Interviewer: The target is a pentapeptide repeat-containing protein from Salmonella enterica, possibly one domain of it: MNSADLSKILEEHKVWITSMRESGSRANLRDANLRDANLRGANLRDANLRGADLRGANLRDANLRDANLCGANLCGANLRGANLRDANLRDANLCGADLRGANLRDAN

The starting binder is a nanobody, numbered sequentially rather than by an antibody scheme: QVQLVESGGGLVQAGGSLTLSCVASGRTSSIRDMGWFRQAPGKEREFVAAIDWSDGSTNYADSVKGRFTISRDDAKNTVYLQMNSLKPEETAVYYCAALSLNYYNSGRRYNIYWGQGTQVTVSS

Computed backbone of the complex, before any changes:
């Protein structure tokens, strides 16, 4: 996935979140290739990341609360300080992920 | 399941201040966000402010930034909107909204619940 397409998706998603879902659109990143992507501080609350390839991605301080990460590959991802509260991590690969300071309350 | 009751509306002179309150009841543990919308006569309902129920982060419409403040008392399931420096064009019915995460057979979805509204009138 090129960076221009990702930026467009994230901008629409930011509008969706900040308007209480009244405008914009939910990020659909299902099965997306996000290997080594820079997502530091990204607002990915409630985003669809099912099956996404996030190997080596920078998700430091990202807001992933309620995000669907089922089956996502997060091997080697930087998740330091990320908010993963209520995230769906079922079948996610977290091998070598950096989770220091991440909030994993009620994640599964 | 979520019921919202607004209060604090009324008549105020331009440049004045009001505080709106909204108390949530019912299935409040599912609330993810609360916020305020407004609808002036003949206009579509527009977003005013919202607060994330987990971390307290806030978002505002550009037209109210710096003048309105949203805050919460999570022990009382109450959200407040402090409105300062009010303008006549901000005359509207103000609606409290709660965004709730609900689970269904087909998965999960957000539902939005609305209060009945409170009238704010700003005289010139």
């Amino acid at each position: 996935m090129n960076s221009a397409d990702l930026s467009k998706i994230l901008e629409e998603h930011k509008v969706w979140i900040t308007s209480m879902r009244e405008s914009g659109s939910r990020a659909n990143l299902r099965d997306a290739n996000l290997r080594d992507a820079n997502l530091r501080g990204a607002n990915l609350r409630d985003a669809n990341l099912r099956g996404a390839d996030l190997r080596g991605a920078n998700l430091r301080d990202a807001n992933l609360r309620d995000a669907n990460l089922c089956g996502a590959n997060l091997c080697g991802a930087n998740l330091r300080g990320a908010n993963l509260r209520d995230a769906n991590l079922r079948d996610a690969n977290l091998c070598g992920a950096d989770l220091r300071g991440a909030n994993l309350r009620d994640a599964n | 399941q979520v019921q919202l009751v607004e209060s604090g509306g009324g008549l105020v002179q331009a440049g004045g201040s009001l505080t709106l309150s909204c108390v949530a009841s019912g299935r409040t543990s599912s609330i993810r966000d609360m916020g305020w919308f407004r609808q002036a006569p003949g206009k579509e309902r527009e977003f005013v402010a919202a607060i994330d129920w987990s971390d307290g982060s806030t978002n505002y419409a550009d037209s109210v930034k710096g003048r309105f403040t949203i805050s919460r008392d999570d022990a009382k399931n109450t959200v407040y909107l402090q409105m300062n420096s009010l303008k006549p064009e901000e005359t509207a019915v103000y609606y409290c909204a709660a965004l709730s995460l609900n689970y269904y057979n087909s998965g999960r979805r957000y539902n939005i619940y609305w209060g009945q509204g409170t009238q704010v009138t700003v005289s010139s």

Where do they meet?

Designer: At a helical stretch of the target around Trp16 to Thr18, and at loops carrying Met20 and charged residues including Arg21, Glu22, Arg45, Asp46, Arg65, Asp66 and Asp86. Every structure and binding outcome here is computed, not measured.

Interviewer: In the binder's CDR3, Arg108 forms a salt bridge with target Asp46 and hydrogen-bonds to Asp66's backbone, but lies near positive Arg26. How would Arg108Phe change engagement?

Designer: It weakens predicted engagement. No reliable pose emerges, but phenylalanine can make neither polar bond, which probably outweighs any relief from repulsion.

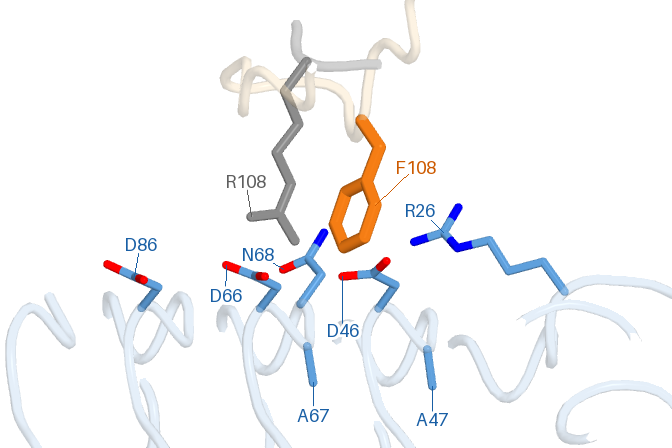
Arg108Phe, with the old side chain gray, the new one orange, and target residues including Arg26, Asp46 and Asp66 blue. These views use one predicted model apiece and draw its polar contacts as dashes; a bond that most other predictions lack is treated as absent in the text.

Interviewer: CDR2's Asp52 pairs with target Arg45 and Arg65. How does Asp52Ser rank against the starting design?

Designer: Below it in predicted binding, with an uncertain pose. Neutral serine presumably cannot offset those arginines.

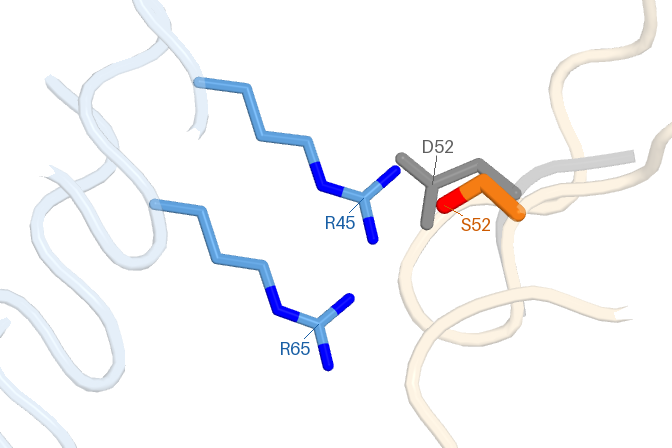
Asp52Ser beside target Arg45 and Arg65.

Interviewer: CDR3's Ile112 only grazes target Met20 and Glu22. Is Ile112Lys worth synthesizing for tighter binding?

Designer: Likely yes: predicted binding improves, making this the best design so far. Lysine forms a salt bridge with target Glu22 and hydrogen-bonds to Met20's backbone. Binder Leu99 and Tyr110 also gain contacts. Together these apparently outweigh binder Arg32 losing its bonds to target Arg45, Asp66 and Asp86.

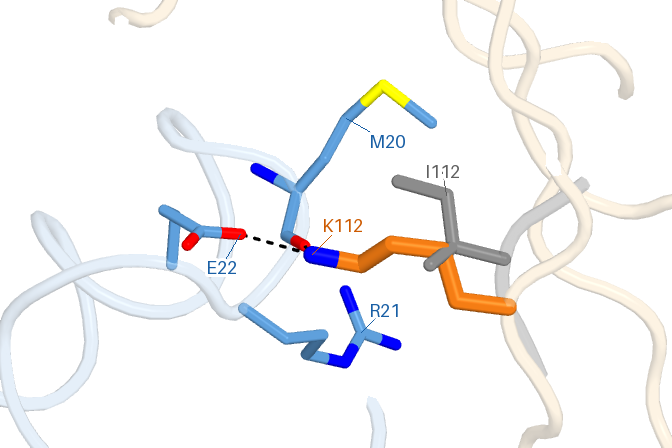
Ile112Lys beside target Met20, Arg21 and Glu22.

Interviewer: CDR1's Asp33 forms a salt bridge with target Arg45. Is Asp33Asn likely to strengthen binding?

Designer: No, it is predicted to weaken it. Asparagine merely brushes target Met20 and Arg45. Its size is similar, so the missing charge is the likely cause.

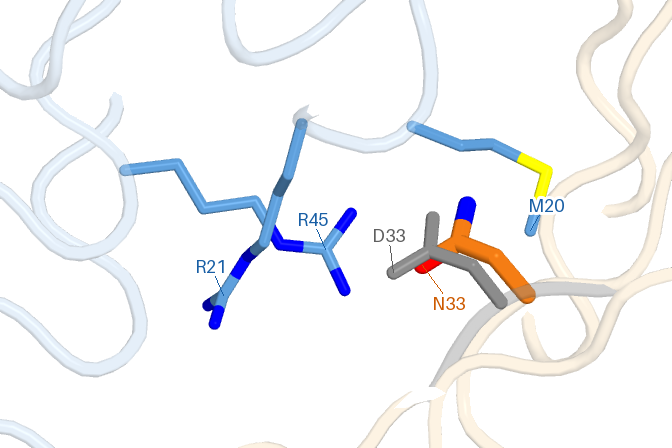
Asp33Asn beside target Met20, Arg21 and Arg45.

Interviewer: CDR3's Gly107 has no lasting target contact. What would Gly107Arg do to engagement?

Designer: Predicted engagement stays about the same, so glycine remains. Arginine finds no partner either. Elsewhere, binder Arg32 regains its salt bridges while Asp52 and Tyr110 lose bonds, perhaps cancelling out.

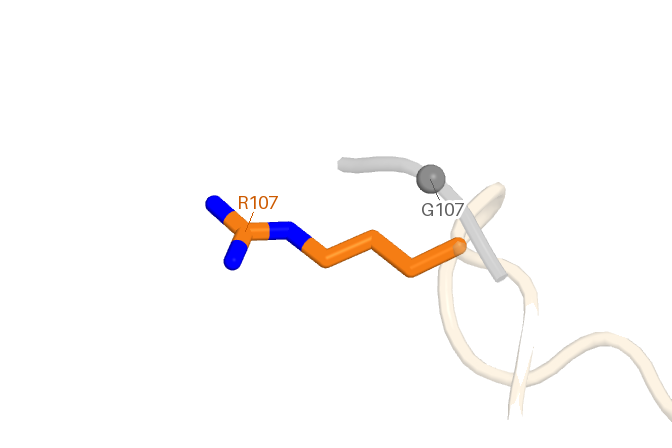
Gly107Arg, with no target residue close enough to draw.

Interviewer: Asn111, also in CDR3, likewise lacks a steady partner. Where does Asn111Arg rank?

Designer: About level with the best design so far in predicted binding, and it is not kept. Arginine makes no stable contact, so its charge probably goes unused.

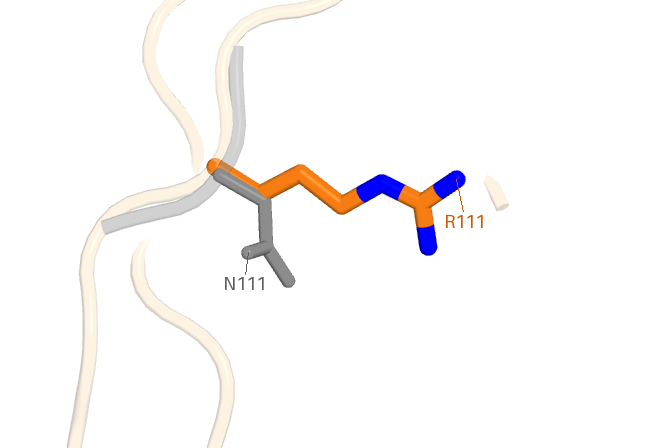
Asn111Arg, with no target residue within drawing range.

Interviewer: CDR3's Ser106 has no consistent contact either. Is Ser106Gly worth making?

Designer: Probably not; computed binding looks unchanged, and serine stays. Glycine adds no contact, and although binder Arg32 recovers its salt bridges, no benefit shows.

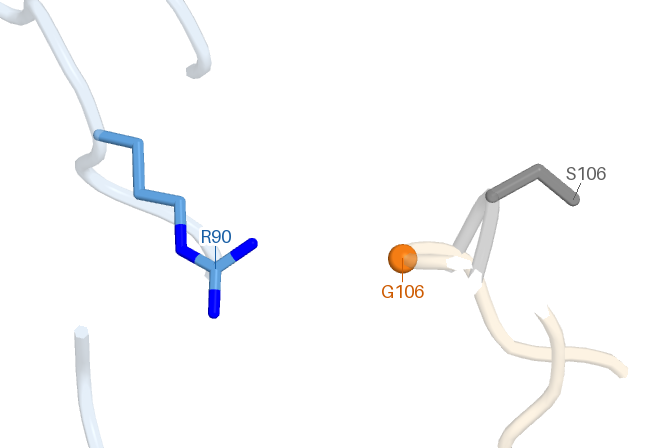
Ser106Gly near target Arg90, with the old binder overlaid on the new pose.

Interviewer: CDR1's Gly35 scarcely reaches target Met20. Is Gly35Tyr likely to strengthen binding?

Designer: Yes, the prediction improves, and it joins Lys112 in the best design so far. Tyrosine hydrogen-bonds to target Ile17's backbone and rests against Thr18 and Met20, plausibly filling space that glycine leaves empty. The pose shifts: binder Arg32 regains target Asp66 and Asp86, while binder Phe37, Phe47 and Ala50 give up some packing.

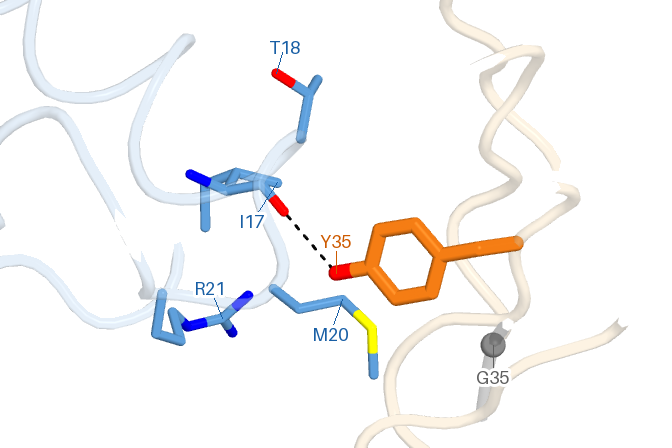
Gly35Tyr beside target Ile17, Thr18 and Met20.

Interviewer: Binder Asp33 now pairs with both target Arg21 and Arg45. How would Asp33Trp change engagement?

Designer: It greatly weakens predicted engagement, leaving no trustworthy pose. Tryptophan removes the charge and may also crowd the arginines.

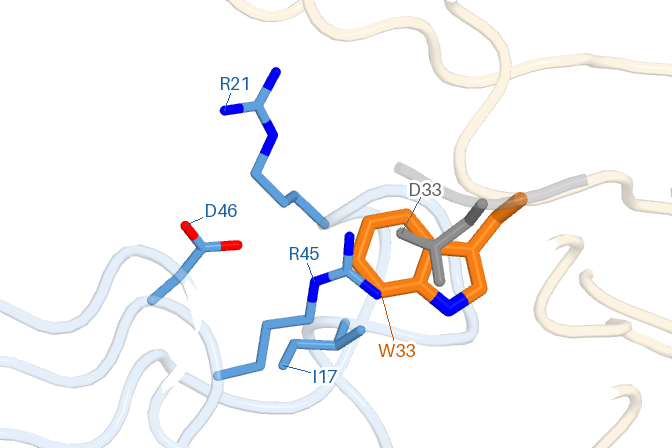
Asp33Trp beside target Ile17, Arg21, Arg45 and Asp46.

Interviewer: CDR1's Arg32 bridges target Asp66 and Asp86, leans against Arg65 and bonds to Arg45 through its own backbone. Where does Arg32Lys rank?

Designer: Far below the best design so far, by prediction. Lysine keeps target Arg45 and Asp66 but loses Asp86 and the Arg65 packing, and binder Asp52, Asp55 and Leu101 lose contacts too. In this pose, arginine's broad, flat tip seems to span partners that lysine cannot.

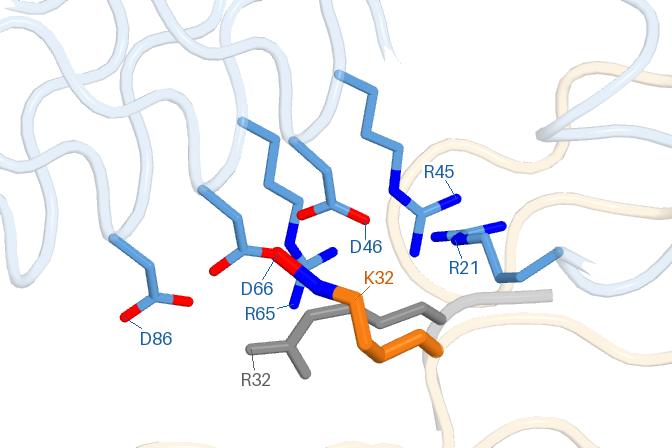
Arg32Lys beside target Arg45, Arg65, Asp66 and Asp86.

Interviewer: Back at binder Asp33, paired with target Arg21 and Arg45, is Asp33Ser worth synthesizing?

Designer: No, it is expected to bind far worse, and its placement is unclear. Small, similar-sized and bulky neutral replacements all lose, which points to charge.

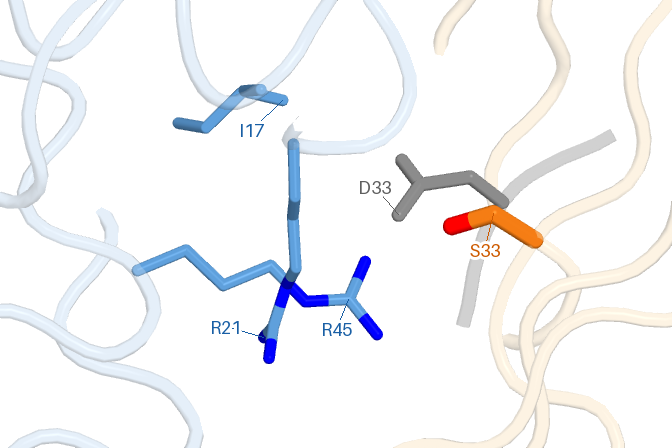
Asp33Ser beside target Ile17, Arg21 and Arg45.

Interviewer: CDR3's Tyr110 lies against target Trp16, Arg21 and Asp46, hydrogen-bonding to the last. Would Tyr110Asp strengthen binding?

Designer: No, modelled binding is much weaker. Aspartate pairs with target Arg21, but the ring's packing disappears and binder Asp33 loses its own bridge to that arginine. The new acid may simply compete for it, and bonds gained in CDR2 do not appear to compensate.

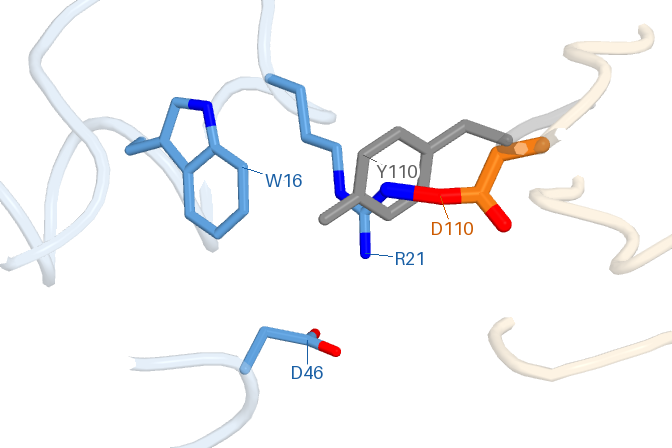
Tyr110Asp beside target Trp16, Arg21 and Asp46.

Interviewer: CDR3's Leu99 nestles against target Met20 and Arg21. How would Leu99Phe affect engagement?

Designer: It leaves predicted engagement about unchanged, so leucine stays. Phenylalanine touches the same residues, while binder Tyr103 gains packing and Tyr110 loses some. Either hydrophobic side chain seems adequate.

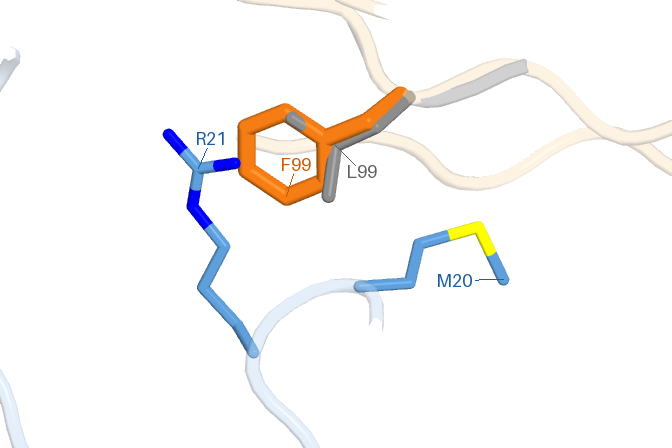
Leu99Phe beside target Met20 and Arg21.

Interviewer: Its CDR3 neighbour Ala98 has only glancing contact with target Met20. How does Ala98Gly rank?

Designer: Below the best design so far in predicted binding. Glycine skims Met20 similarly, while binder Asp55 loses its bond to target Asn63 and binder Arg108 gains contacts. The contacts do not clearly explain the drop; glycine may loosen the loop's base.

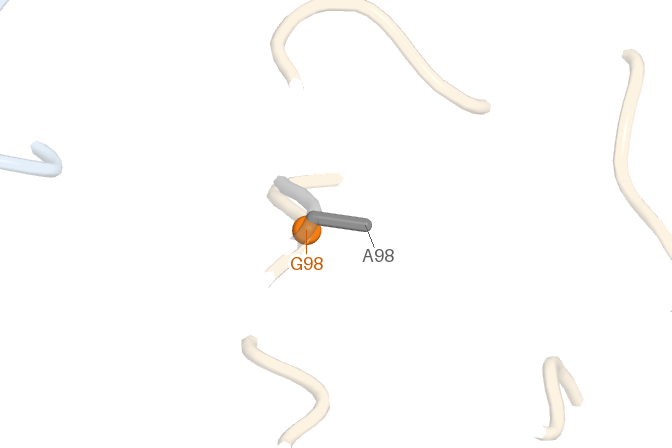
Ala98Gly, with no target residue near enough to show.

Interviewer: Given binder Tyr110's packing and its hydrogen bond to target Asp46, is the Tyr110Phe variant worth making?

Designer: No, it is predicted to bind far worse. The ring still meets target Trp16 and Arg21, but contact with Asp46 vanishes. Both replacements here lose that contact, suggesting the hydroxyl matters greatly.

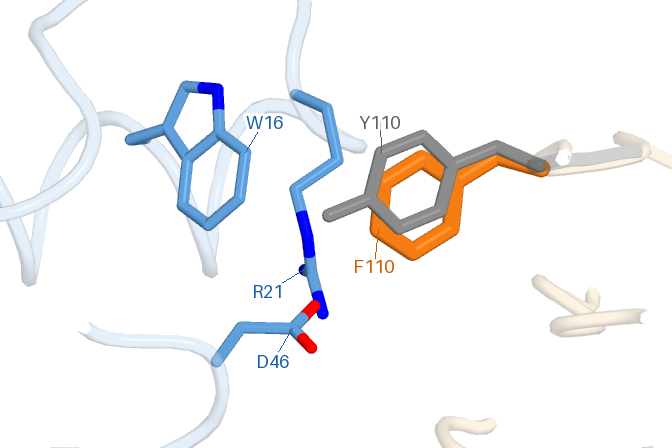
Tyr110Phe beside target Trp16, Arg21 and Asp46.

Interviewer: Binder Asp52 now sits against target Arg45 in a salt bridge and hydrogen-bonds to Asn63. Is Asp52Arg likely to strengthen binding?

Designer: No, predicted binding falls sharply, with no dependable pose. Like serine, arginine removes the acid, and it probably also repels target Arg45 and Arg65.

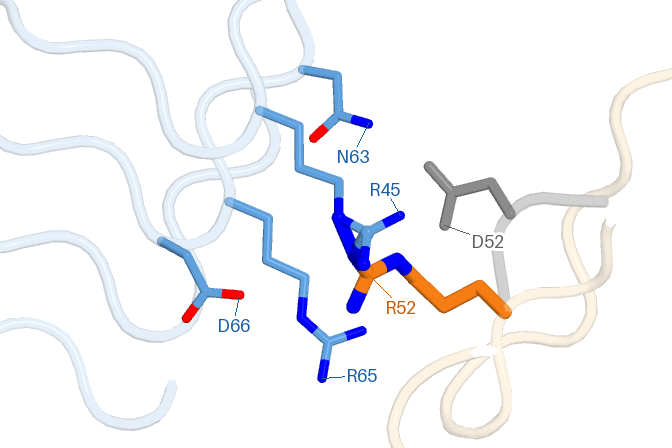
Asp52Arg beside target Arg45, Asn63, Arg65 and Asp66.

Interviewer: Which design comes out best overall?

Designer: The one carrying Gly35Tyr and Ile112Lys: QVQLVESGGGLVQAGGSLTLSCVASGRTSSIRDMYWFRQAPGKEREFVAAIDWSDGSTNYADSVKGRFTISRDDAKNTVYLQMNSLKPEETAVYYCAALSLNYYNSGRRYNKYWGQGTQVTVSS

Its predicted binding is far better than the starting design's, with moderate confidence in the modelled interface.

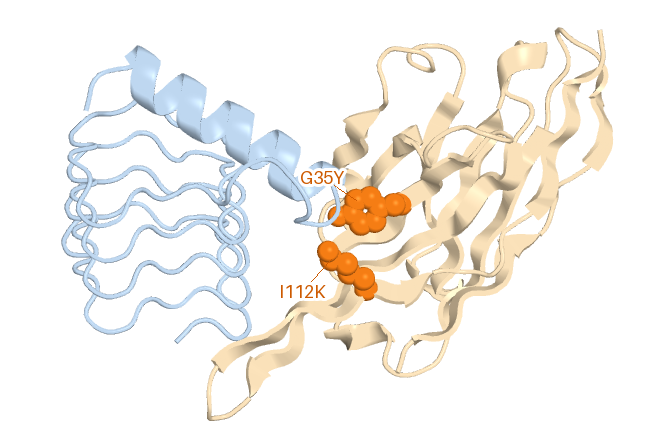
The whole final complex, with the target pale blue, the binder pale orange, and the side chains of binder Tyr35 and Lys112 as orange spheres.

Interviewer: What does this target want from a binder?

Designer: The predictions favor charges matched to specific partners. Binder Asp33 faces target Arg21 and Arg45, and binder Asp52 also serves Arg45. Binder Arg32 spans target Asp66 and Asp86, binder Arg108 meets target Asp46, and binder Lys112 reaches target Glu22.

They also favor tyrosines that both pack and hydrogen-bond, at binder position 35 against target Ile17, Thr18 and Met20, and at 110 against target Trp16, Arg21 and Asp46. Leucine or phenylalanine suits binder position 99.

The replacements tried at binder positions 106, 107 and 111 offer no predicted gain. The predictions argue against removing the charges at 33, 52 or 108, against glycine at 98, and against assuming that lysine can stand in for Arg32 or phenylalanine for Tyr110.